# Fitting an antibody Fv to a sigma-70 region 4 domain protein

A protein surface that mixes charged and nonpolar side chains poses an awkward problem. A binder gains from covering the nonpolar parts, but in doing so it strips water from nearby polar groups, which then need new partners. The target here, an RNA polymerase sigma-70 region 4 domain-containing protein from Bacillaceae, presented such a site, largely helical, with acids and bases set among aromatic rings.

Target sequence: MEGISKFEKDYPLETPEGVYALFVDYDHVKSSAYDKTDFDAVDLLIDFDKACSKVCKTERQGTAIYLVFTKHLTQREAAERMGISQQAIHQLIWNVINKVSQYYRSSMHSVNGGFKA

Starting Fv: VH: DVQLQESGPSLVKPSQTLSLTCSVTGDEISSRIWSWIRKFPGNRLEYMGFVVPRKPLIYNPSLKSRISITRDTSKNQYYLDLNSVTTEDTATYYCANFPKGYWGQGTLVTVSA VL: DIVLTQSPATLSVTPGNSVSLSCRASQSIDWGLHWYQQKSHESPRLLIKYIDELESGIPSRFSGSGSGTDFTLSINSVETEDFGMYFCQQSYQFPFTFGGGTKLEIK

Computed backbone of the complex, before any changes:
Amino acid sequence: MEGISKFEKDYPLETPEGVYALFVDYDHVKSSAYDKTDFDAVDLLIDFDKACSKVCKTERQGTAIYLVFTKHLTQREAAERMGISQQAIHQLIWNVINKVSQYYRSSMHSVNGGFKA
Amino acid sequence: DVQLQESGPSLVKPSQTLSLTCSVTGDEISSRIWSWIRKFPGNRLEYMGFVVPRKPLIYNPSLKSRISITRDTSKNQYYLDLNSVTTEDTATYYCANFPKGYWGQGTLVTVSA
Amino acid sequence: DIVLTQSPATLSVTPGNSVSLSCRASQSIDWGLHWYQQKSHESPRLLIKYIDELESGIPSRFSGSGSGTDFTLSINSVETEDFGMYFCQQSYQFPFTFGGGTKLEIK
């Protein structure tokens, strides 16, 4: 039986590196999870999508994430399509990555530090 | 009990490829994020890049696509290749694992004619 | 790239006294600031992650604080084993970067 500790090992979502890793691996994890009926992986993806939707406050953030991680454009290509600088794309995606990691880190502290109202 | 150990040549000639190995014991590299970090003379540290479980790595742009990080899960090792080295690549090279904070002992690589 | 500036470059202290080491970021880095110790002839060791989370096995005399761009590592009652280099590191925006270090040495 595979549990939460496997997902923490594979994708430490409390870290920016782990969040980046899941963004990059998303399609692989999704395809594998449904092909093998891996409900723990499906639950991971549902929770990750929820976290992403909570932290993406602007349409530009969502568009940048979509172009880079779903459409697999380079940051330069995404910047051209959005009419902004490559540096702006870089900031948009890393801001989202860090906010998602903070979401998971806050959830970990909430559980470890006791009950919240 | 995770241990990381770097190995490879201590001297590399300019224009050649620097190739290092990180051997990991106490954990499986297939399910973790692994990094290469180097320390230049004068105590400047540079985060070179990291590799994710099943995907290609992300590089520090300062390395101008000269860098490649690969792995061999059957040997529980991951590797650094740095192409077209110059004397400015002389440094102590560390393999590392974040978020658990494990680092190898480091290996000094000197680039000299 | 986000620049981390550490001060002082060198800090001399008598064991038993307390010290504070500064790290200043060139832009806000949220919670993405970590502290490492590197003693002579050793690899770096993670002390504190995410500003103030003490890593397992690190003595409680170490603590971290700060927000935004200004961060501090505090060592309460320095022990002889604490002498060495201290680096801050940001993981807010890739490439992740390190500060230039503060050398903690015996008076």
């Amino acid at each position: 039986m595979e549990g939460i500790s496997k997902f923490e090992k594979d994708y430490p979502l409390e870290t920016p590196e782990g969040v980046y890793a899941l963004f990059v691996d998303y399609d692989h994890v999704k395809s594998s999870a449904y092909d093998k009926t891996d409900f723990d992986a499906v639950d991971l993806l549902i929770d990750f999508d929820k976290a992403c939707s909570k932290v993406c406050k602007t349409e530009r953030q969502g568009t940048a994430i979509y172009l880079v991680f779903t459409k697999h454009l380079t940051q330069r290509e995404a910047a051209e399509r959005m009419g902004i600088s490559q540096q702006a794309i870089h900031q948009l995606i890393w801001n989202v990555i860090n906010k998602v990691s903070q979401y998971y880190r806050s959830s970990m502290h909430s559980v470890n530090g006791g009950f919240k109202a | 009990d995770v241990q990381l150990q770097e190995s490879g040549p201590s001297l590399v000639k300019p224009s050649q490829t620097l190739s290092l190995t990180c051997s990991v014991t106490g954990d499986e590299i297939s399910s973790r994020i692994w990094s290469w970090i180097r320390k230049f003379p004068g105590n400047r540290l540079e985060y070179m890049g990291f590799v994710v479980p099943r995907k290609p790595l992300i590089y520090n742009p300062s390395l101008k696509s000269r860098i490649s990080i690969t792995r061999d899960t059957s040997k529980n090792q991951y590797y650094l290749d740095l192409n077209s080295v110059t004397t400015e690549d002389t440094a102590t090279y560390y393999c590392a694992n974040f978020p658990k904070g494990y680092w190898g002992q480091g290996t000094l690589v000197t680039v000299s004619a | 790239d986000i620049v981390l500036t550490q001060s002082p470059a060198t800090l001399s202290v008598t064991p038993g006294n307390s010290v504070s080491l500064s790290c200043r970021a060139s832009q806000s880095i949220d919670w993405g600031l970590h502290w490492y110790q590197q003693k002579s002839h050793e690899s770096p060791r993670l002390l504190i992650k995410y500003i103030d989370e003490l890593e397992s096995g690190i003595p409680s005399r170490f603590s971290g604080s700060g927000s935004g761009t200004d961060f501090t590592l505090s060592i309460n009652s320095v022990e002889t084993e604490d002498f060495g280099m201290y680096f801050c590191q940001q993981s807010y925006q890739f490439p992740f970067t390190f500060g230039g270090g503060t050398k903690l040495e015996i008076k």

Binder residues are marked HC (heavy chain) or LC (light chain), and target residues carry no prefix. Numbering runs sequentially along each chain and follows no antibody scheme. All structures and effects described here came from a predictive model, and real binding may differ.

In the starting design, the HC loops lay against target residues from K9 to H28. The LC mainly covered the helical stretch from H90 to H109, while also reaching E14 and E17. Each mutant was built on the current lead, the best design up to that point, and compared with it.

## HC S31K and HC P99L

This mutant was predicted to bind worse than the starting design. HC S31 in CDR-H1 had rested against K9, and HC P99 in CDR-H3 against T15, but the mutant could not be placed reliably on the target. A lysine beside K9 may have been repelled, or leucine may have fitted poorly where the compact proline had sat. The effects could not be separated, and neither mutation was kept.

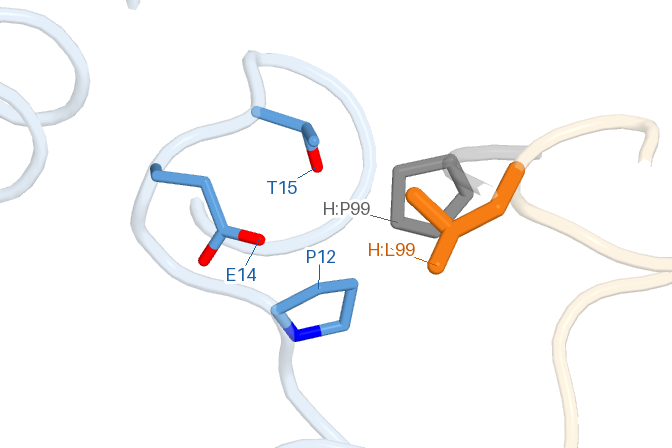
HC P99L near target P12, E14 and T15, with the old side chain in gray, the new one in orange and target residues in blue. The close-ups each come from a single predicted structure, whose polar contacts are dashed; the text follows the consensus of the predictions, so the two can differ.

## HC P56N

Asparagine at this CDR-H2 position was predicted to stabilize the complex. The proline had made no lasting contact with the target, whereas HC N56 lay against V24. Removing proline also frees the backbone, which may have let the loop settle closer to the helix. The mutant became the current lead.

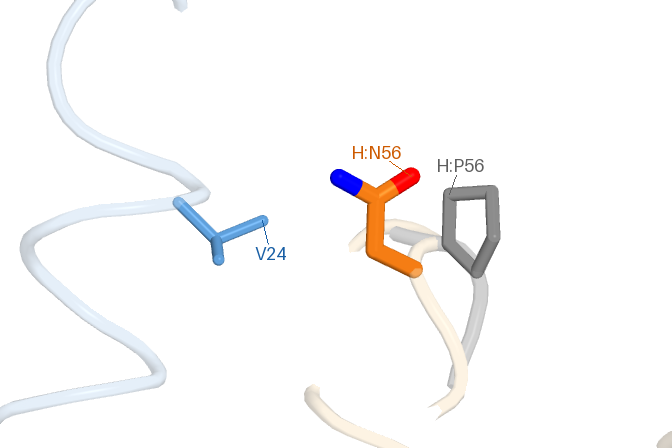
HC P56N beside target V24.

## LC Y50P

With proline here in CDR-L2, the Fv was predicted to bind far worse. LC Y50 had hydrogen-bonded to the backbone of E14 and leaned on R105, and without it no dependable binding arrangement emerged. Proline offers neither a hydroxyl nor an aromatic face for an arginine, and it may also have distorted the loop. The tyrosine stayed.

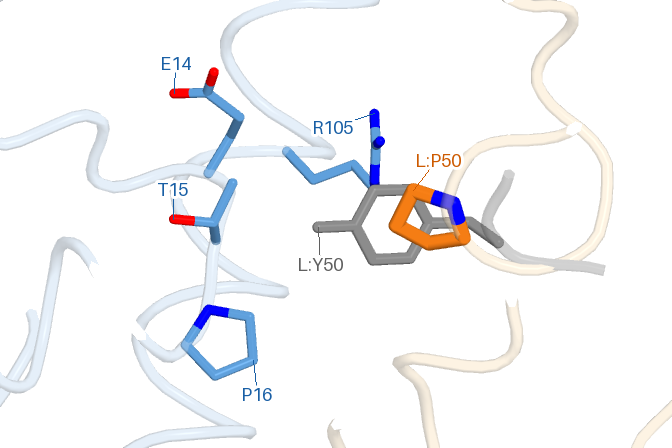
LC Y50P with target E14, T15, P16 and R105.

## HC R32G and LC Q93N

Together these mutations left predicted binding about the same. HC R32 in CDR-H1 had touched K9, bringing like charges together; glycine removed that pairing and made a backbone hydrogen bond to D10. In CDR-L3, LC Q93 had lain against H90 and W94, while the shorter asparagine only grazed them and N98. A gain may have offset a loss, or both changes may have mattered little. The current lead was retained.

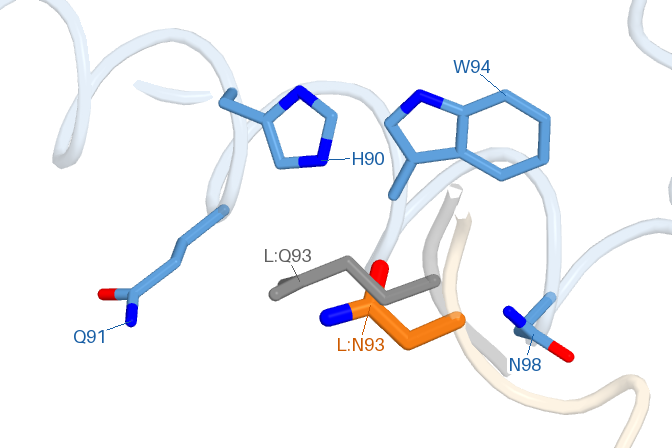
LC Q93N among target H90, Q91, W94 and N98.

## LC F96N

This CDR-L3 mutation was predicted to destabilize the complex severely. LC F96 had contacted both E17 and W94, spanning parts of the target that lie far apart in sequence. The mutant had no trustworthy placement, plausibly because a small amide could not fill the space left by the ring. It was set aside.

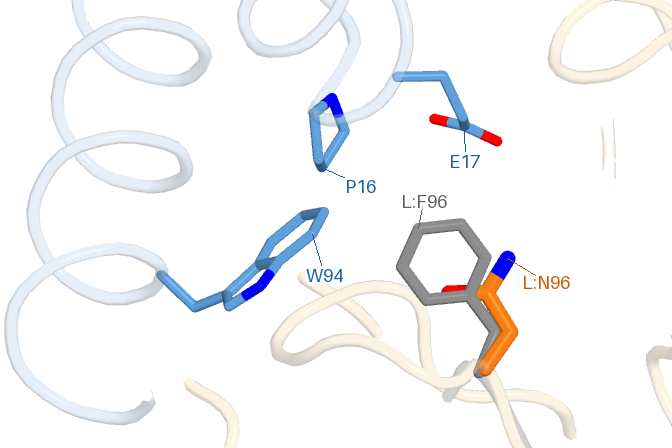
LC F96N, with the mutant laid onto the earlier design's pose, near target P16, E17 and W94.

## LC D30W and LC Y92T

The double mutant was predicted to bind much worse. LC D30 in CDR-L1 had formed a salt bridge with K99. LC Y92 in CDR-L3 had hydrogen-bonded to N95 and held N98 through packing and a backbone hydrogen bond. Tryptophan removed the charge and threonine shortened the reach, and either could explain why the mutant's position on the target became uncertain. Both were dropped.

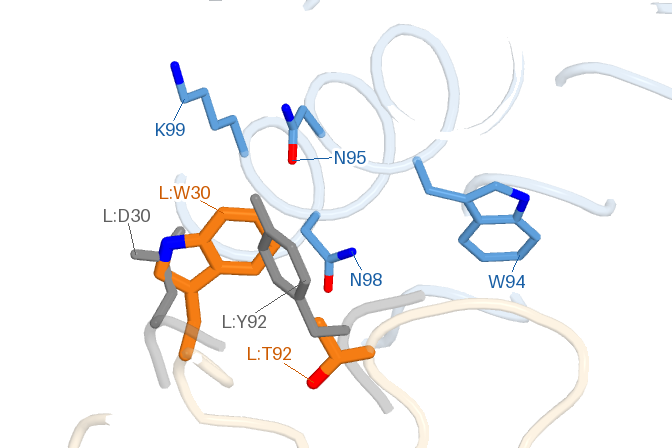
LC Y92T and LC D30W facing target W94, N95, N98 and K99.

## LC W31D

Exchanging this CDR-L1 tryptophan for aspartate gave a mutant that was predicted to bind better. The indole had rested on Q102. The carboxylate instead formed a salt bridge with R105, and neighbouring LC D30 gained a hydrogen bond to Q102. With K99 and R105 flanking the glutamine, this face of the helix appeared to suit a small acid more than a large ring. LC W31D joined HC P56N in the current lead.

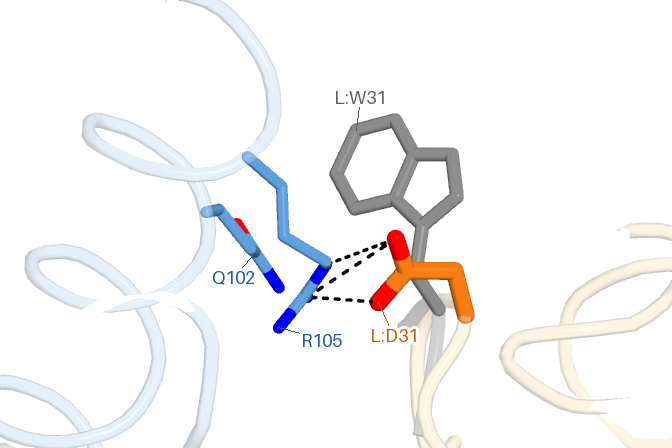
LC W31D opposite target Q102 and R105.

## HC P53R and LC Y50S

This pair was predicted to destabilize the complex. HC P53 in CDR-H2 had sat against D10 and Y11. Arginine kept the D10 contact and added a salt bridge to it, but no longer covered Y11. Nearby, HC V52 lost contact with Y20, and HC R54 lost its backbone hydrogen bond to D25. LC S50 lacked the tyrosine's bond to E14 and only brushed R105. The new ion pair apparently did not repay the combined losses, and neither mutation was carried forward.

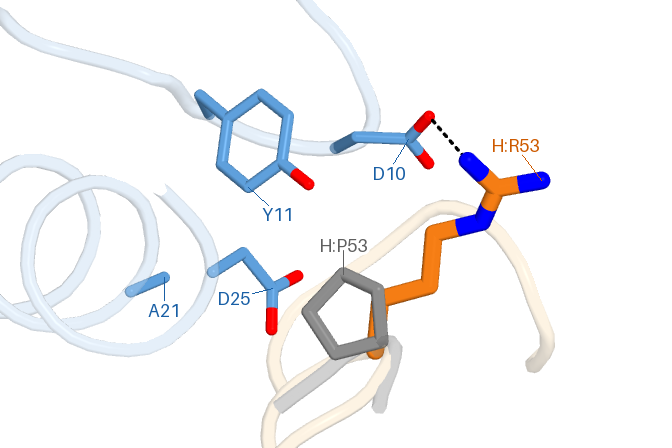
HC P53R with target D10, Y11, A21 and D25.

## LC F96L

Leucine at LC position 96 was predicted to bind far worse than phenylalanine. The ring's packing against E17 and W94 gave way to a complex that could not be modelled with confidence. Since leucine fared as asparagine had, nonpolar character alone seemed insufficient, and the size or flatness of the ring probably mattered. LC F96 remained.

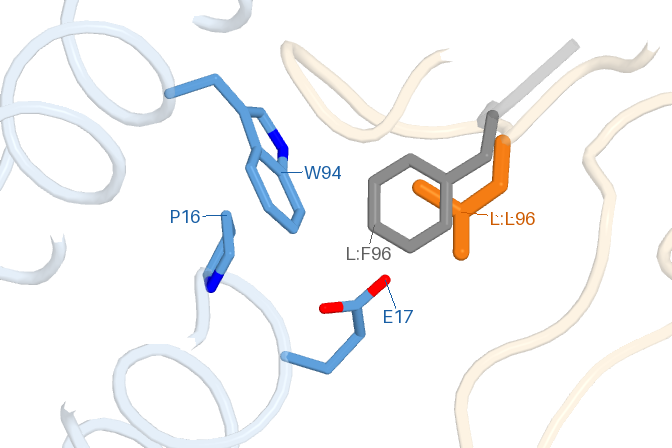
LC F96L next to target P16, E17 and W94.

## HC P53R and LC Y92L

In this combination, the Fv was predicted to bind worse than the current lead. HC R53 again traded contact with Y11 for a salt bridge to D10, and HC R54 again lost its backbone bond to D25. That recurrence suggested that the proline helped shape CDR-H2. LC L92 preserved the packing and backbone bond to N98 but gave up the hydrogen bond to N95. Either mutation could have contributed to the decline, and both were discarded.

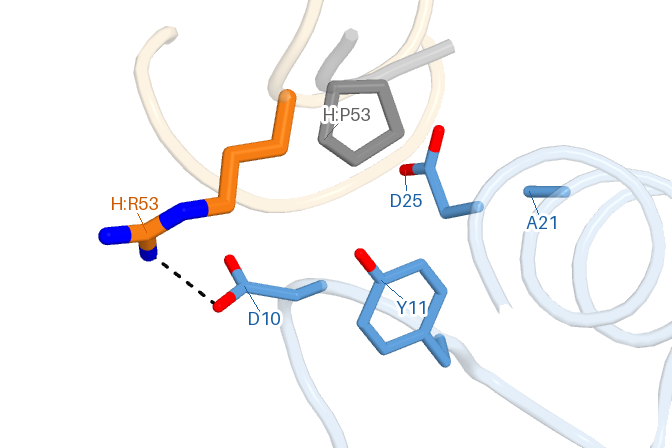
HC P53R in this mutant, near target D10, Y11, A21 and D25.

## LC D31R

Reversing the charge at LC position 31 was predicted to destabilize the complex. The salt bridge to R105 disappeared, the arginine made only glancing contact with Q102, and LC D30 lost its hydrogen bond to that residue. Aspartate had now outperformed both a neutral ring and a cation, which supported charge complementarity as the source of its advantage. It stayed in the current lead.

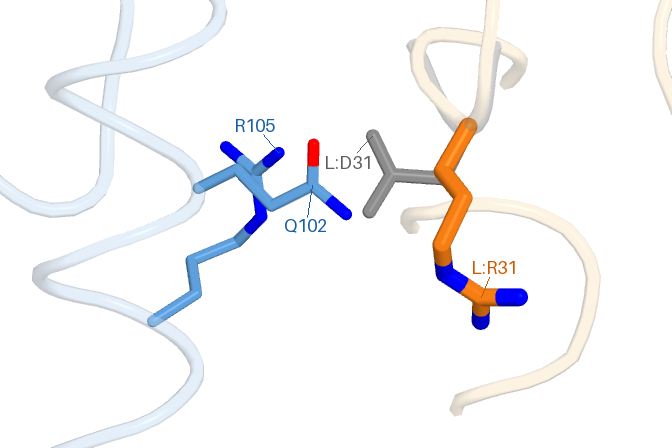
LC D31R opposite target Q102 and R105.

## LC Y50F and LC F96Y

Predicted binding was essentially unchanged by these aromatic exchanges. LC F50 could not hydrogen-bond to the E14 backbone, but it stayed against R105 and also met T15 and P16. LC Y96 kept its contact with E17 and added a hydrogen bond to it, while giving up the packing with W94. Elsewhere, HC V52 lost contact with Y20.

Keeping a ring at both positions seemed more important than any particular contact, although opposing effects could have cancelled. The current lead was not replaced.

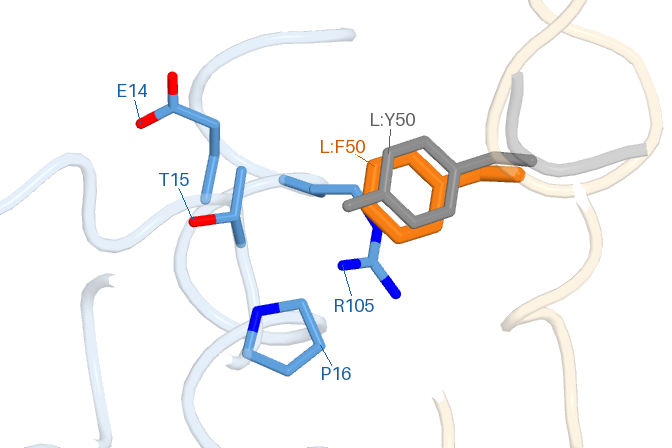
LC Y50F alongside target E14, T15, P16 and R105.

## LC Y50K

The lysine mutant was predicted to bind far worse. Where tyrosine had engaged the E14 backbone and R105, no reliable contacts could be assigned. Lysine might have seemed a good partner for the acidic E14, but it would also bring a positive charge toward R105, and it lacked the ring common to the tolerated residues. LC Y50 was kept.

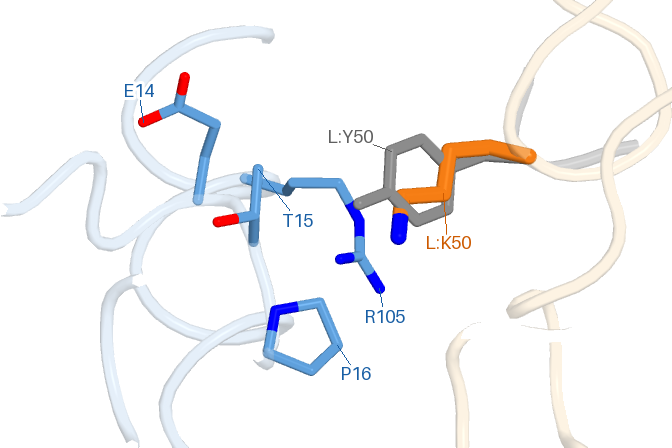
LC Y50K near target E14, T15, P16 and R105.

## HC R54N and HC F98T

These mutations were predicted to stabilize the complex. In CDR-H2, HC N54 preserved the arginine's backbone bond to D25 and its packing against D25 and H28, and added hydrogen bonds to Y11, D25 and H28. A short amide that both donates and accepts is chemically suited to such a cluster.

In CDR-H3, HC F98 had only skimmed T15 and E17, and threonine likewise skimmed E17, but adjacent HC P99 now packed against that glutamate. The benefit could have arisen in either loop, and both mutations entered the current lead.

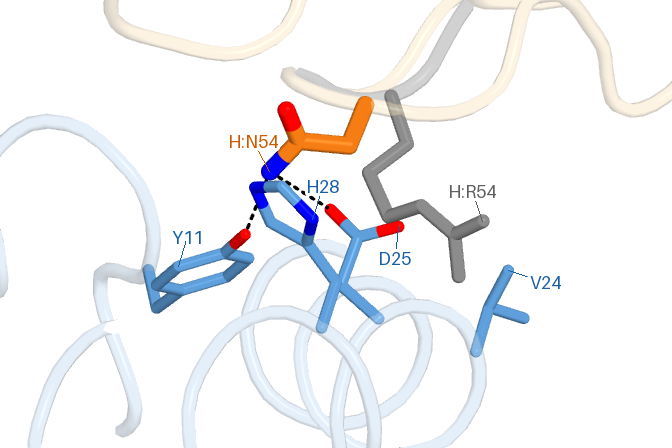
HC R54N among target Y11, V24, D25 and H28.

## HC V52T and LC Q93N

The resulting Fv was predicted to bind better. Threonine, similar in shape to valine, kept the CDR-H2 contact with A21 and added a hydrogen bond to D25. The surrounding network shifted: HC N56 gained a hydrogen bond to D25, while HC N54 lost its side-chain bond to it. HC D27 also came against K9, and HC P99 against P12.

LC N93 replaced the glutamine's packing against H90 and W94 with a hydrogen bond to H90, which it had not formed when paired earlier with HC R32G. Its behaviour thus seemed to depend on context. Neither mutation was tested alone, and they were carried forward together.

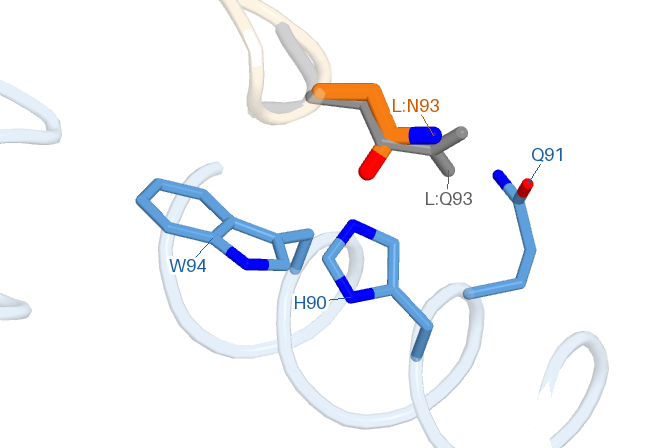
LC Q93N beside target H90, Q91 and W94.

## HC N54R and LC D31E

This mutant was predicted to bind about as well as the current lead. Arginine at HC position 54 matched the contacts that asparagine was by then making, a backbone bond to D25 and packing against D25 and H28. LC E31, like the aspartate, touched and hydrogen-bonded to Q102 and paired with R105. The result suggested that backbone placement counted most at the first position and negative charge at the second. The mutations were not adopted.

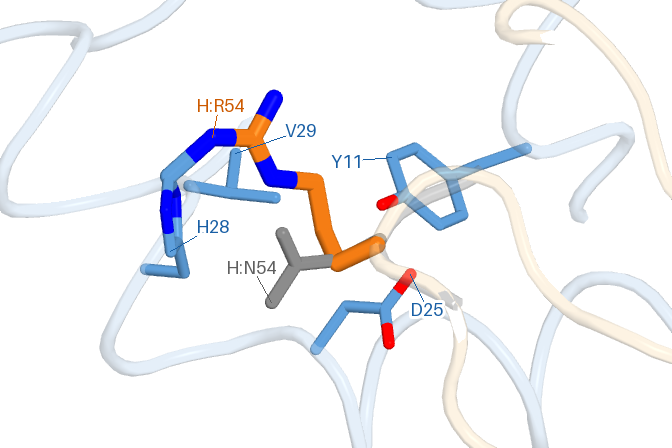
HC N54R with target Y11, D25, H28 and V29.

## The design with HC V52T, R54N, P56N and F98T and LC W31D and Q93N

The best design overall carried these six mutations. It was predicted to bind far better than the starting Fv, and its interface was modelled with confidence. In that model HC T98 also hydrogen-bonded to E17, and HC D27 formed a salt bridge with K9.

Final Fv: VH: DVQLQESGPSLVKPSQTLSLTCSVTGDEISSRIWSWIRKFPGNRLEYMGFVTPNKNLIYNPSLKSRISITRDTSKNQYYLDLNSVTTEDTATYYCANTPKGYWGQGTLVTVSA VL: DIVLTQSPATLSVTPGNSVSLSCRASQSIDDGLHWYQQKSHESPRLLIKYIDELESGIPSRFSGSGSGTDFTLSINSVETEDFGMYFCQQSYNFPFTFGGGTKLEIK

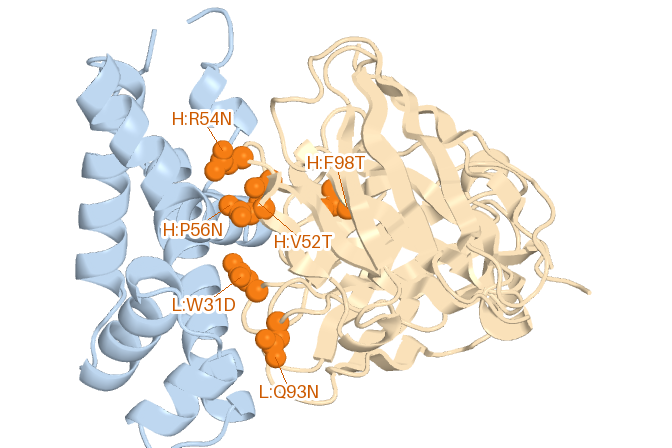
The whole final complex, with the target in pale blue, the binder in pale orange and side chains that differ from the start as orange spheres.

## What the target asked of a binder

The predictions favored aromatic rings at LC position 50, against R105, and LC position 96, beside E17 and W94. Phenylalanine and tyrosine could be exchanged when both were swapped together, but every single mutation that removed either ring caused a large predicted loss of binding.

Along the helix bearing K99, Q102 and R105, they favored acids: aspartate or glutamate at LC position 31, next to the retained LC D30. LC Y92 and LC N93 supplied hydrogen bonds to N95 and H90, though the evidence for these residues and for LC D30 came only from paired mutations.

Around V24 and D25, the preferred designs used small, neutral polar side chains, HC T52 and HC N56, with a backbone bond from HC position 54. They also kept HC P53 and HC P99, with threonine at HC position 98.

The predictions argued against non-aromatic residues at LC positions 50 and 96, a positive charge facing R105, and a new salt bridge gained at the cost of existing packing and backbone hydrogen bonds.